A tryptophan on a helix near the end of the chain marked the binding site on the target, a DNA-binding MarR family transcriptional regulator from Alphaproteobacteria. Variants of an 89-residue minibinder were ranked against this site. All structures and changes in binding reported here were predicted, not measured.

Target sequence: MSLPDGEVDPLISSRVRAGILAFLSDRGAADFTELGAVLELANNTLSSHLQRLEAAGYIELRRGFLGRKPRTRVVLTQTGRTAWATHLDRLG

Starting binder sequence: PSFFELAIAANPEEAADFLRKVLRGEEGFSEEQERRAEEEVKKMSPEERPIITSLFRHFLEKRGITPSSEEMKKLLLYAIVYLIFIANQ

Backbone model:
């Protein structure tokens, strides 16, 4: 998927969002809490980054429960996987 | 870009040859060299670690090197040792 002319790819504008996609490219998916712990991000900061990635079509958020606890899984889409691979080619 | 990203771009085929030797068990480093490489890993910010790992996997795959998860940890450490002690001459 390509961005409209004049728009910045969210991977280019934030090293943090690049880190999120890199982690997900290795794992396929992660719980929101796990991702926050690994990247050392507060929930509202992480949520803001994930909204940007979701808007670009790079991830999906799947809400449910693990036992009685709310659980949000962050899932890398095929579009996100392809975008990350293209980004890696640009890094070298 | 990190020193790792720049160093890989500078001498990619020499780095790849070294890593192939590591997989064959033909290379080893002192405890001090390994300790120094571990210090460089600790300097990475939380978002940089997955980026560097992903870039390193990408680099290896382009060259037909497909290590196991366990081999991947060893190769990343030894790539850093190589860059600090061998390639940076």
């Amino acid at each position: 998927m390509s961005l409209p002319d004049g728009e910045v790819d969210p991977l280019i504008s934030s090293r943090v969002r690049a880190g999120i996609l890199a982690f997900l490219s290795d794992r396929g998916a992660a719980d929101f809490t796990e991702l926050g712990a690994v990247l050392e991000l507060a929930n509202n900061t992480l949520s803001s980054h994930l909204q940007r990635l979701e808007a670009a079509g790079y991830i999906e958020l799947r809400r449910g429960f693990l036992g009685r606890k709310p659980r949000t899984r962050v899932v890398l889409t095929q579009t996100g996987r392809t975008a990350w691979a293209t980004h890696l080619d640009r890094l070298g | 870009p990190s020193f790792f990203e720049l160093a890989i771009a500078a001498n990619p085929e020499e780095a790849a040859d070294f890593l192939r030797k590591v997989l064959r068990g033909e290379e080893g480093f002192s405890e001090e060299q390994e300790r120094r490489a571990e210090e460089e890993v600790k300097k990475m910010s939380p978002e940089e670690r997955p980026i560097i790992t992903s870039l390193f996997r990408h680099f290896l795959e382009k060259r037909g090197i497909t290590p196991s998860s366990e081999e991947m940890k060893k190769l990343l450490l030894y790539a850093i040792v190589y860059l600090i002690f061998i390639a940076n001459q």

In the starting design, the first running best, binder helix 4 lay across the target helices bearing Arg15 and Trp84.

## Mutant 1: E47G

Binder Glu47, in helix 4, rested against target Arg15 and Val16. Relative to the running best, E47G made the design a better predicted binder, and it was carried forward. Gly47 only grazed target Gly19 and Leu39, while binder Phe4 and Ile8 gained contact with target Leu91. Removing the side chain may have let this particular design settle differently.

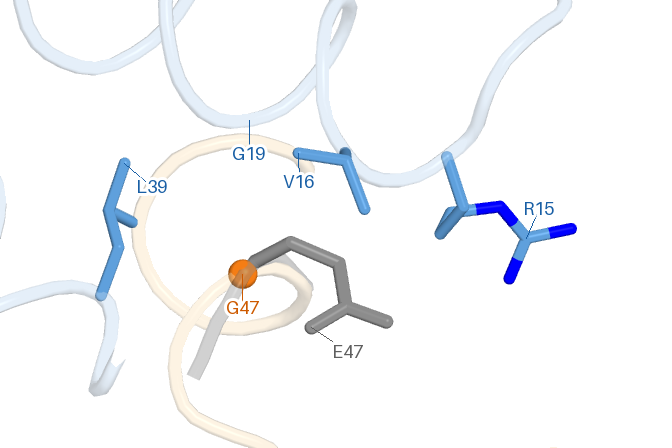
E47G, with the old side chain in gray, the new residue in orange, and target Arg15, Val16, Gly19 and Leu39 in blue. Each close-up shows one of several predicted models, with close polar atoms joined by dashes; the text goes by what most predictions agree on, which may be fewer bonds.

## Mutant 2: P46A and I86V

Binder Pro46, in helix 4, lay against target Leu39 and Glu40; Ile86, in helix 5, had no lasting target contact. With P46A and I86V, predicted binding went down sharply, and neither was kept. Ala46 retained the proline's partners and Val86 stayed off the target, but binder Phe4 and Ile8 left target Leu91. Either mutation might have shifted helix 1 indirectly.

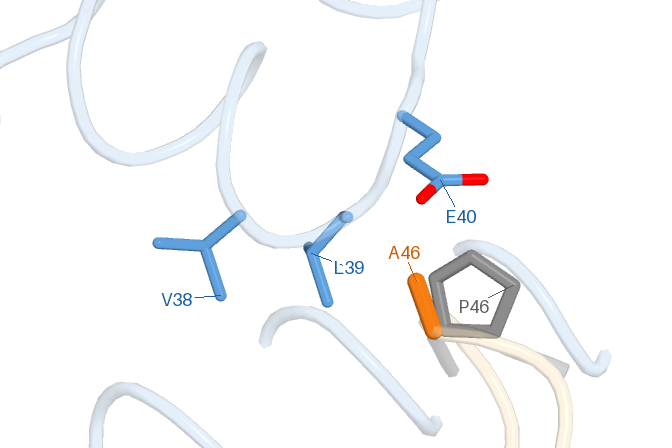
P46A beside target Val38, Leu39 and Glu40.

## Mutant 3: F4L and P46A

Binder Phe4, in helix 1, touched target Arg15 and Leu91, and Pro46 touched target Leu39 and Glu40. When F4L and P46A were combined, modelled binding got much worse, and both were dropped. Ala46 held its contacts, but Leu4 disengaged and binder Ile8 lost target Leu91, suggesting a looser helix 1.

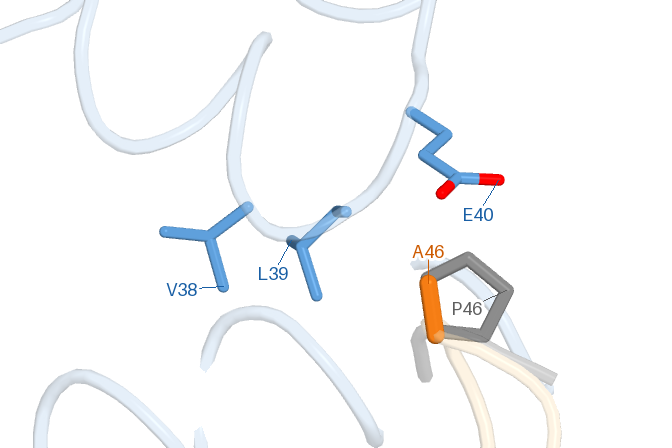
P46A with target Val38, Leu39 and Glu40.

## Mutant 4: R57N and H58N

In binder helix 4, Arg57 formed a salt bridge with target Asp26 and hydrogen bonds with Ser25, while His58 touched target Leu88 and hydrogen-bonded to Asp89. The mutant was predicted to bind far less strongly than the running best and was set aside. Asn57 had no stable partner, and Asn58 kept only Leu88. The short, neutral amides probably served this acidic patch poorly, despite new salt bridges from binder Glu5 and Glu48 to target Arg15.

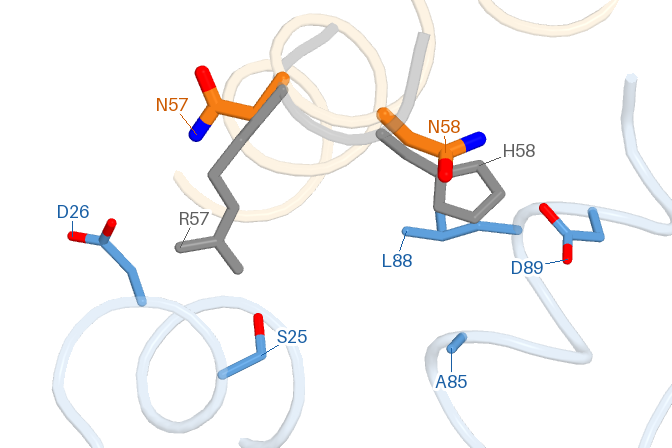
R57N and H58N with target Ser25, Asp26, Leu88 and Asp89.

## Mutant 5: I51M and S54G

In binder helix 4, Ile51 sat against target Arg15, Ala18 and Gly19; Ser54 touched target Ala22 and hydrogen-bonded to Ser25 and Trp84. Computed binding was greatly diminished by I51M and S54G, which were not retained. Met51 met target Gly19 and Ala22, and Gly54 merely brushed Leu88. Loss of the serine hydroxyl, along with the flexibility glycine brings to a helix, was a plausible cause, though methionine may have contributed.

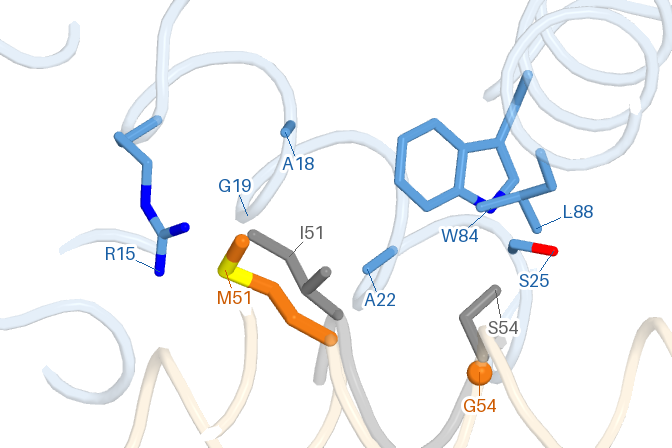
I51M and S54G among target Arg15, Gly19, Ala22, Ser25 and Trp84.

## Mutant 6: I8L and P46A

Binder Ile8, in helix 1, contacted target Leu91, and Pro46 contacted target Leu39 and Glu40. I8L with P46A made a far poorer predicted binder, so the running best stood. Ala46 again kept its neighbours, but neither Leu8 nor binder Phe4 reached Leu91. The same loss in mutants 2 and 3 cast suspicion on P46A in this background, although it was never tested alone.

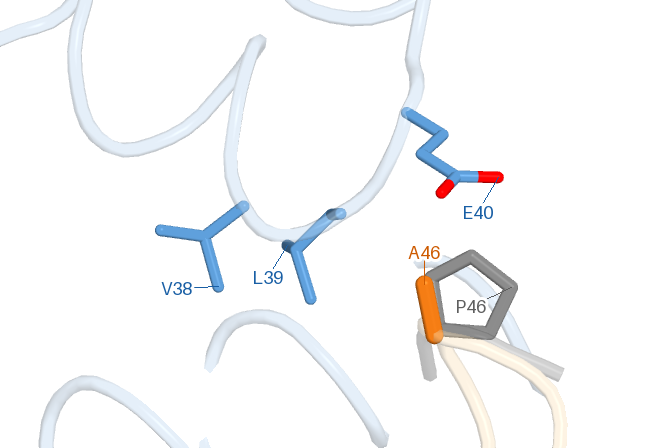
P46A near target Val38, Leu39 and Glu40.

## Mutant 7: L23K

Binder Leu23, in helix 2, made no persistent contact with the target. With L23K, predicted binding fell steeply, and the leucine was kept. Lys23 also stayed off the target, yet binder Ile51 lost target Arg15, while binder Leu55 and Phe59 gained target Leu91 and Gly92, respectively. A charge in place of a hydrophobic side chain may have disturbed the binder's own packing.

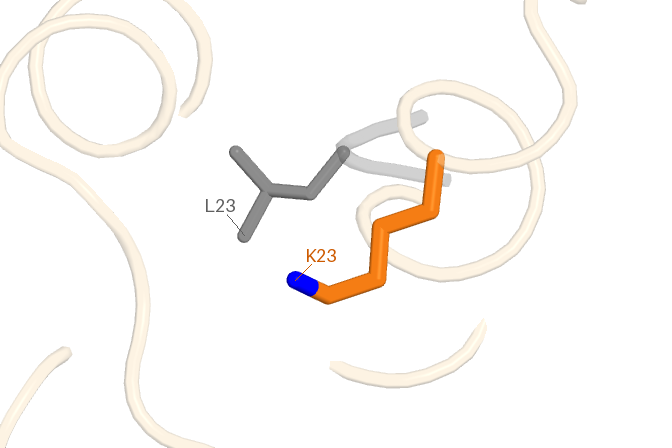
L23K, with no target residue near enough to draw.

## Mutant 8: F4L and F59R

Binder Phe4 lay against target Arg15 and Leu91, whereas Phe59, in helix 4, had no regular target partner. Under F4L and F59R, modelled binding got better, and this mutant became the running best. Leu4 kept Arg15, and Arg59 hydrogen-bonded to the backbone of target Gly92. Binder Pro12 also reached Gly92, and binder Ile51 met target Trp84. A long hydrogen-bond donor probably suited the end of the target chain, though neither mutation's share was isolated.

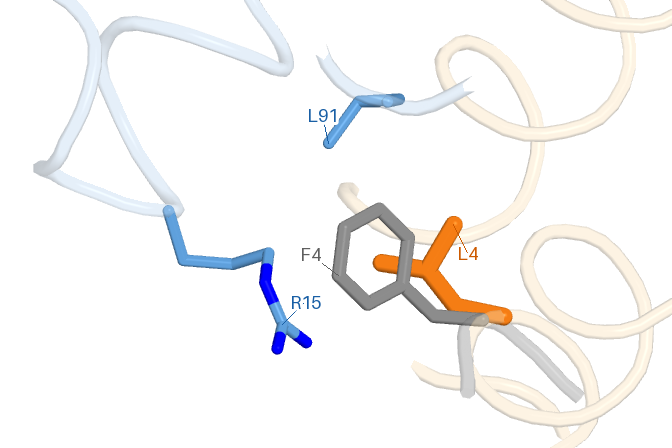
F4L with target Arg15 and Leu91.

## Mutant 9: E27S and P50V

Binder Glu27 lay in a loop off the interface; Pro50, in helix 4, nestled against target Gly19, Ala22 and Phe23. The mutant was expected to bind about as strongly as the running best and was not adopted. Ser27 found no partner, and Val50 kept Gly19 and Ala22 but lost Phe23. Small, nonpolar valine apparently filled much of the proline's role.

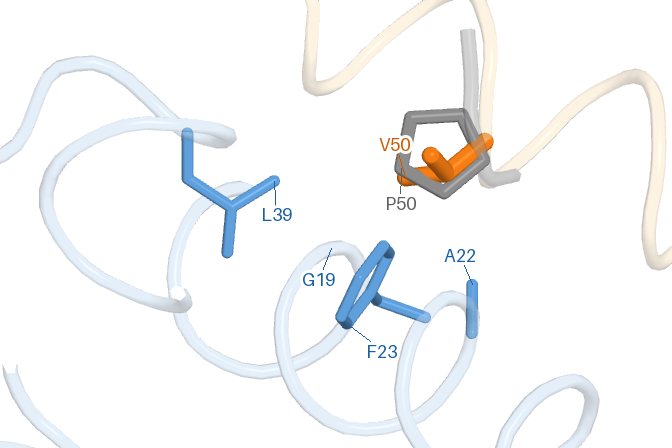
P50V with target Gly19, Ala22, Phe23 and Leu39.

## Mutant 10: L4R and P12S

Binder Leu4 touched target Arg15, and Pro12, in helix 2, touched target Gly92. Predicted binding was severely diminished by L4R and P12S, and both were discarded. Neither new residue engaged the target. Binder Ile8 lost target Leu91, and binder Arg59 switched from the backbone of Gly92 to those of target Leu88 and Leu91. Repulsion between Arg4 and target Arg15 may have added to the cost of the lost packing.

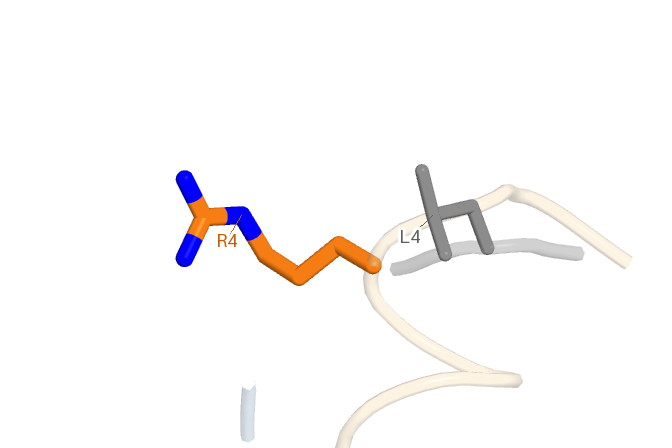
L4R, with the old binder laid onto the new pose and no target residue near enough to draw.

## Mutant 11: P50Q and K62M

Binder Pro50 contacted target Gly19, Ala22 and Phe23; Lys62, further along helix 4, formed a salt bridge with target Asp89. P50Q with K62M made a poorer predicted binder than the running best, which stood. Gln50 retained only Phe23, and Met62 scarcely reached Asp89. The lost charge pair, a polar amide on a nonpolar patch, or both could have been responsible.

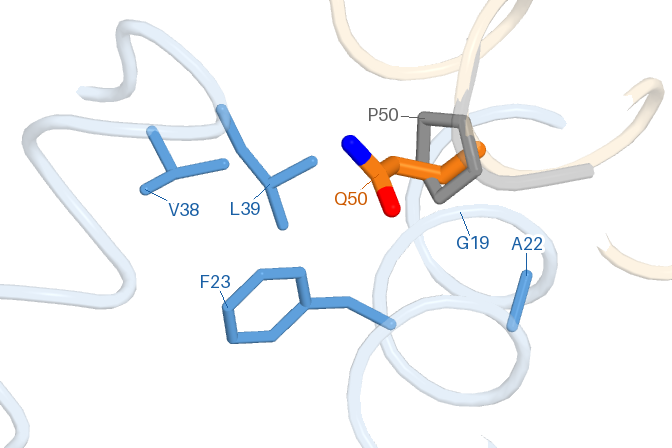
P50Q with target Gly19, Ala22 and Phe23.

## Mutant 12: P46A and T66K

Binder Pro46 rested on target Leu39 and Glu40, while loop residue Thr66 had no lasting target contact. With P46A and T66K, computed binding stayed roughly level, and the running best was unchanged. Ala46 kept both partners, Lys66 gained none, and this time helix 1 lost no contacts. Any cost of alanine therefore seemed to depend on the rest of the sequence.

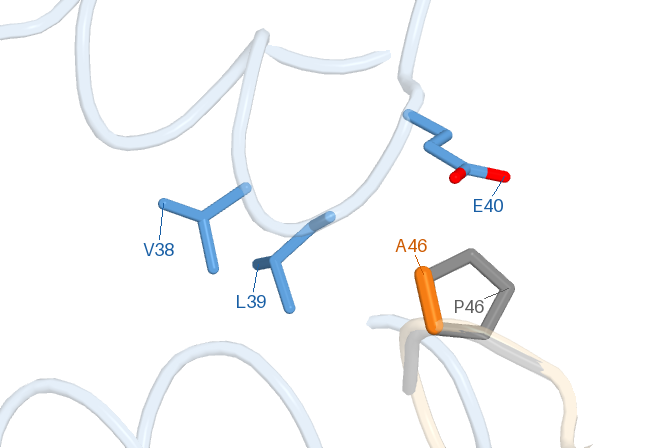
P46A alongside target Val38, Leu39 and Glu40.

## Mutant 13: P12K and P50I

Binder Pro12 met target Gly92, and Pro50 met target Gly19, Ala22 and Phe23. Under P12K and P50I, modelled binding got much worse, and neither was kept. Lys12 left the target and Ile50 lost Gly19. Binder Ile51 also parted from target Trp84, and binder Arg59 from Gly92. Extra bulk at position 50 may have displaced helix 4, but replacement of Pro12, shared with mutant 10, was also a candidate.

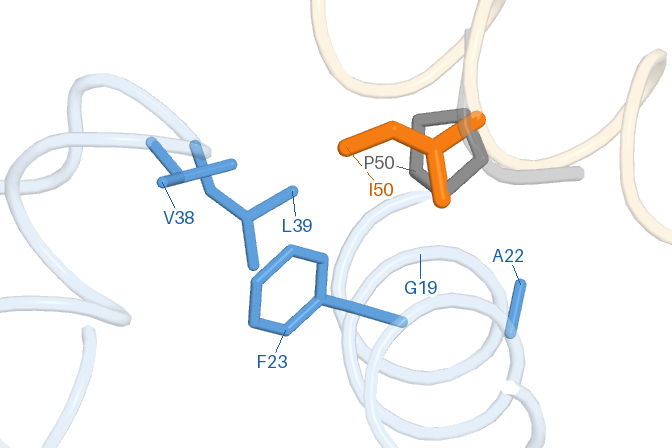
P50I with target Gly19, Ala22 and Phe23.

## Mutant 14: I51V and R57K

Binder Ile51 lay against target Ala18, Gly19 and Trp84, and Arg57 paired with target Asp26. The mutant was predicted to bind about as strongly as the running best and did not replace it. Val51 kept Ala18 and Trp84 and Lys57 kept the salt bridge, although binder Leu4 lost target Arg15. Conserving a branched nonpolar side chain and a positive charge appeared sufficient.

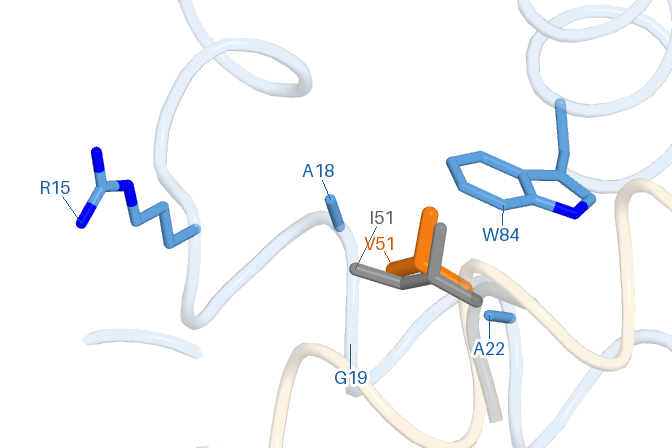
I51V with target Ala18, Gly19 and Trp84.

## Mutant 15: L55Y and R57P

Binder Leu55, in helix 4, touched target Leu88, and Arg57 bridged to target Asp26. Computed binding was greatly diminished by L55Y and R57P, and both were dropped. Tyr55 reached target Leu88 and Leu91, but Pro57 had no partner, and binder Leu4, Pro12 and Arg59 lost their contacts. Proline removed the charge and probably distorted the helix; the tyrosine's own effect remained unresolved.

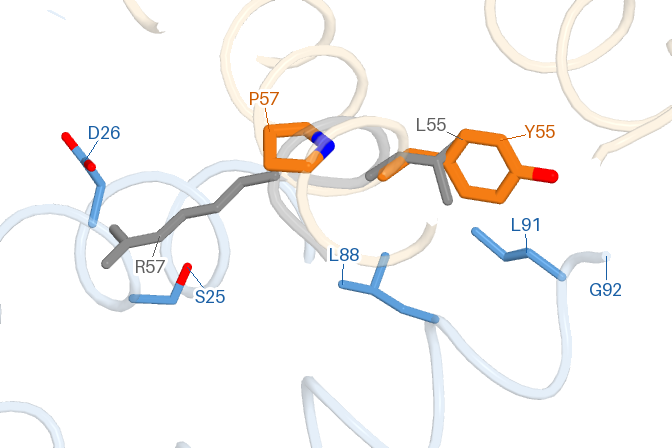
L55Y and R57P with target Ser25, Asp26, Leu88, Leu91 and Gly92.

## Mutant 16: E27L

Binder loop residue Glu27 had no stable target contact. E27L made an approximately equivalent predicted binder and was not carried forward. Leu27 likewise stayed clear of the target. Together with the serine in mutant 9, this suggested a tolerant position.

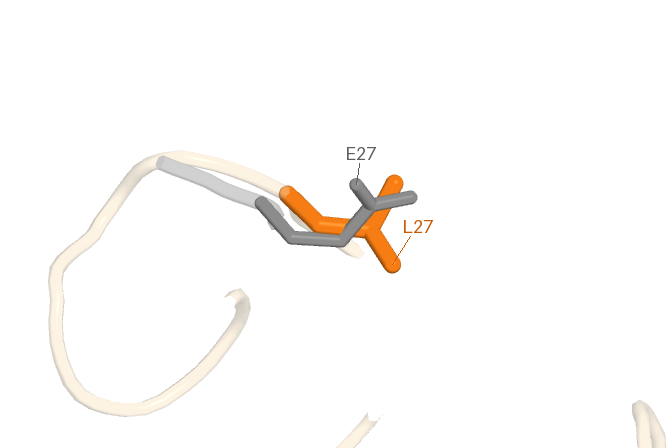
E27L, with no target residue near enough to draw.

## Mutant 17: F29V and G47E

Binder Phe29 lay in a loop off the interface, and Gly47 only skimmed target Gly19 and Leu39. With F29V and G47E, predicted binding went up, giving a new running best. Val29 stayed off the target, the restored Glu47 lay against target Arg15, and binder Glu48 formed a salt bridge with that arginine; binder Pro12 lost target Gly92. Acidic side chains plausibly complemented Arg15. However, removing Glu47 had helped in mutant 1, so the gain may have depended on F29V or on the intervening F4L and F59R.

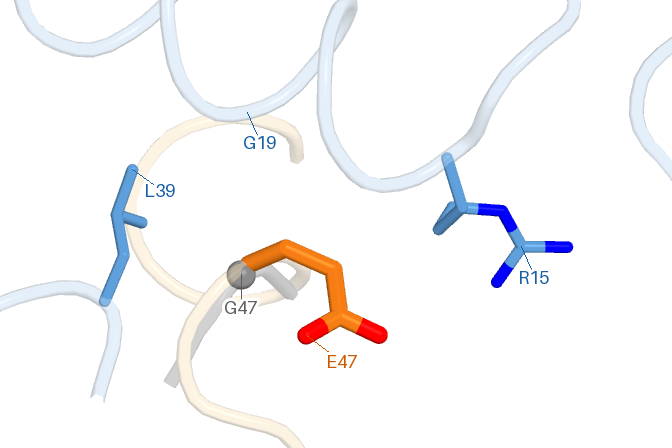
G47E with target Arg15, Gly19 and Leu39.

## Mutant 18: E5Q

Binder Glu5, in helix 1, lightly brushed target Met1 and Ser2. Under E5Q, modelled binding stayed about where it was, and the mutation was not kept. Gln5 had no persistent partner, implying that those marginal contacts contributed little.

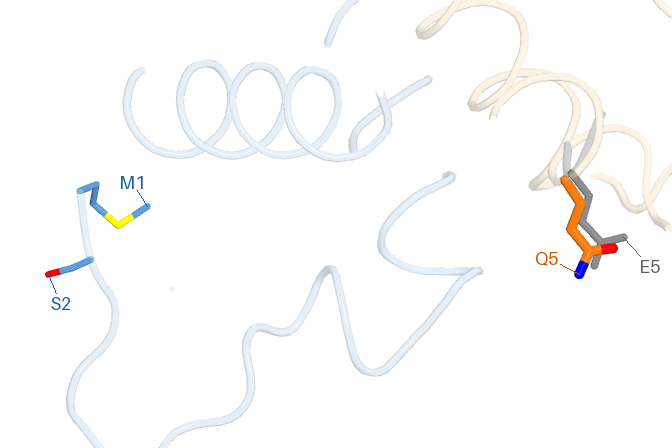
E5Q with target Met1 and Ser2.

## The final design and the target's preferences

Mutant 17 was the overall best, with predicted binding far better than that of the start, from which it differed by F4L, F29V and F59R. Its interface was modelled with confidence.

Final binder sequence: PSFLELAIAANPEEAADFLRKVLRGEEGVSEEQERRAEEEVKKMSPEERPIITSLFRHRLEKRGITPSSEEMKKLLLYAIVYLIFIANQ

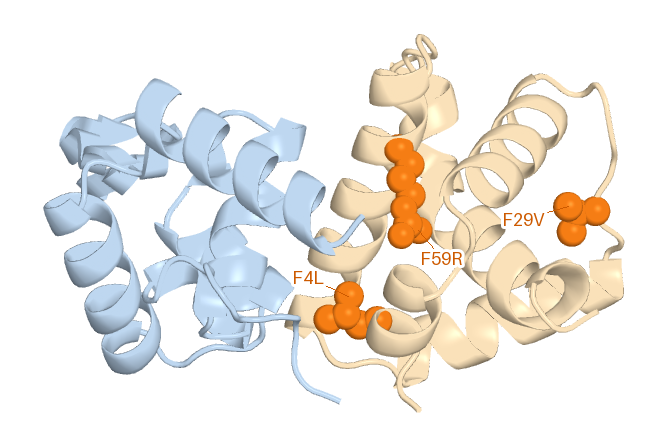
The whole final complex, with the target in pale blue, the binder in pale orange, and side chains that differ from the start as orange spheres.

The predictions favored an interface carried by binder helix 4, with compact side chains at its centre: Pro50 against target Gly19, Ala22 and Phe23, Ile51 against target Ala18 and Trp84, and Ser54 hydrogen-bonded to that tryptophan. Valine appeared acceptable at position 50 or 51. On either side, nonpolar binder Pro46 and Leu55 covered target Leu39 and Leu88, respectively.

Around this centre, they favored complementary polar groups: arginine or lysine at binder position 57 for target Asp26, His58 and Lys62 for target Asp89, and Arg59 for the backbone of target Gly92. Target Arg15 was met by binder Leu4, Glu48 and, depending on background, Glu47.

Although mostly drawn from paired mutations, the predictions argued against removing the charge at binder position 57 or 62, placing glycine at 54, enlarging residue 50, replacing Pro12, or putting a positive charge at 4 or 23. Alanine at 46 was tolerated in only one combination, leaving proline the safer choice.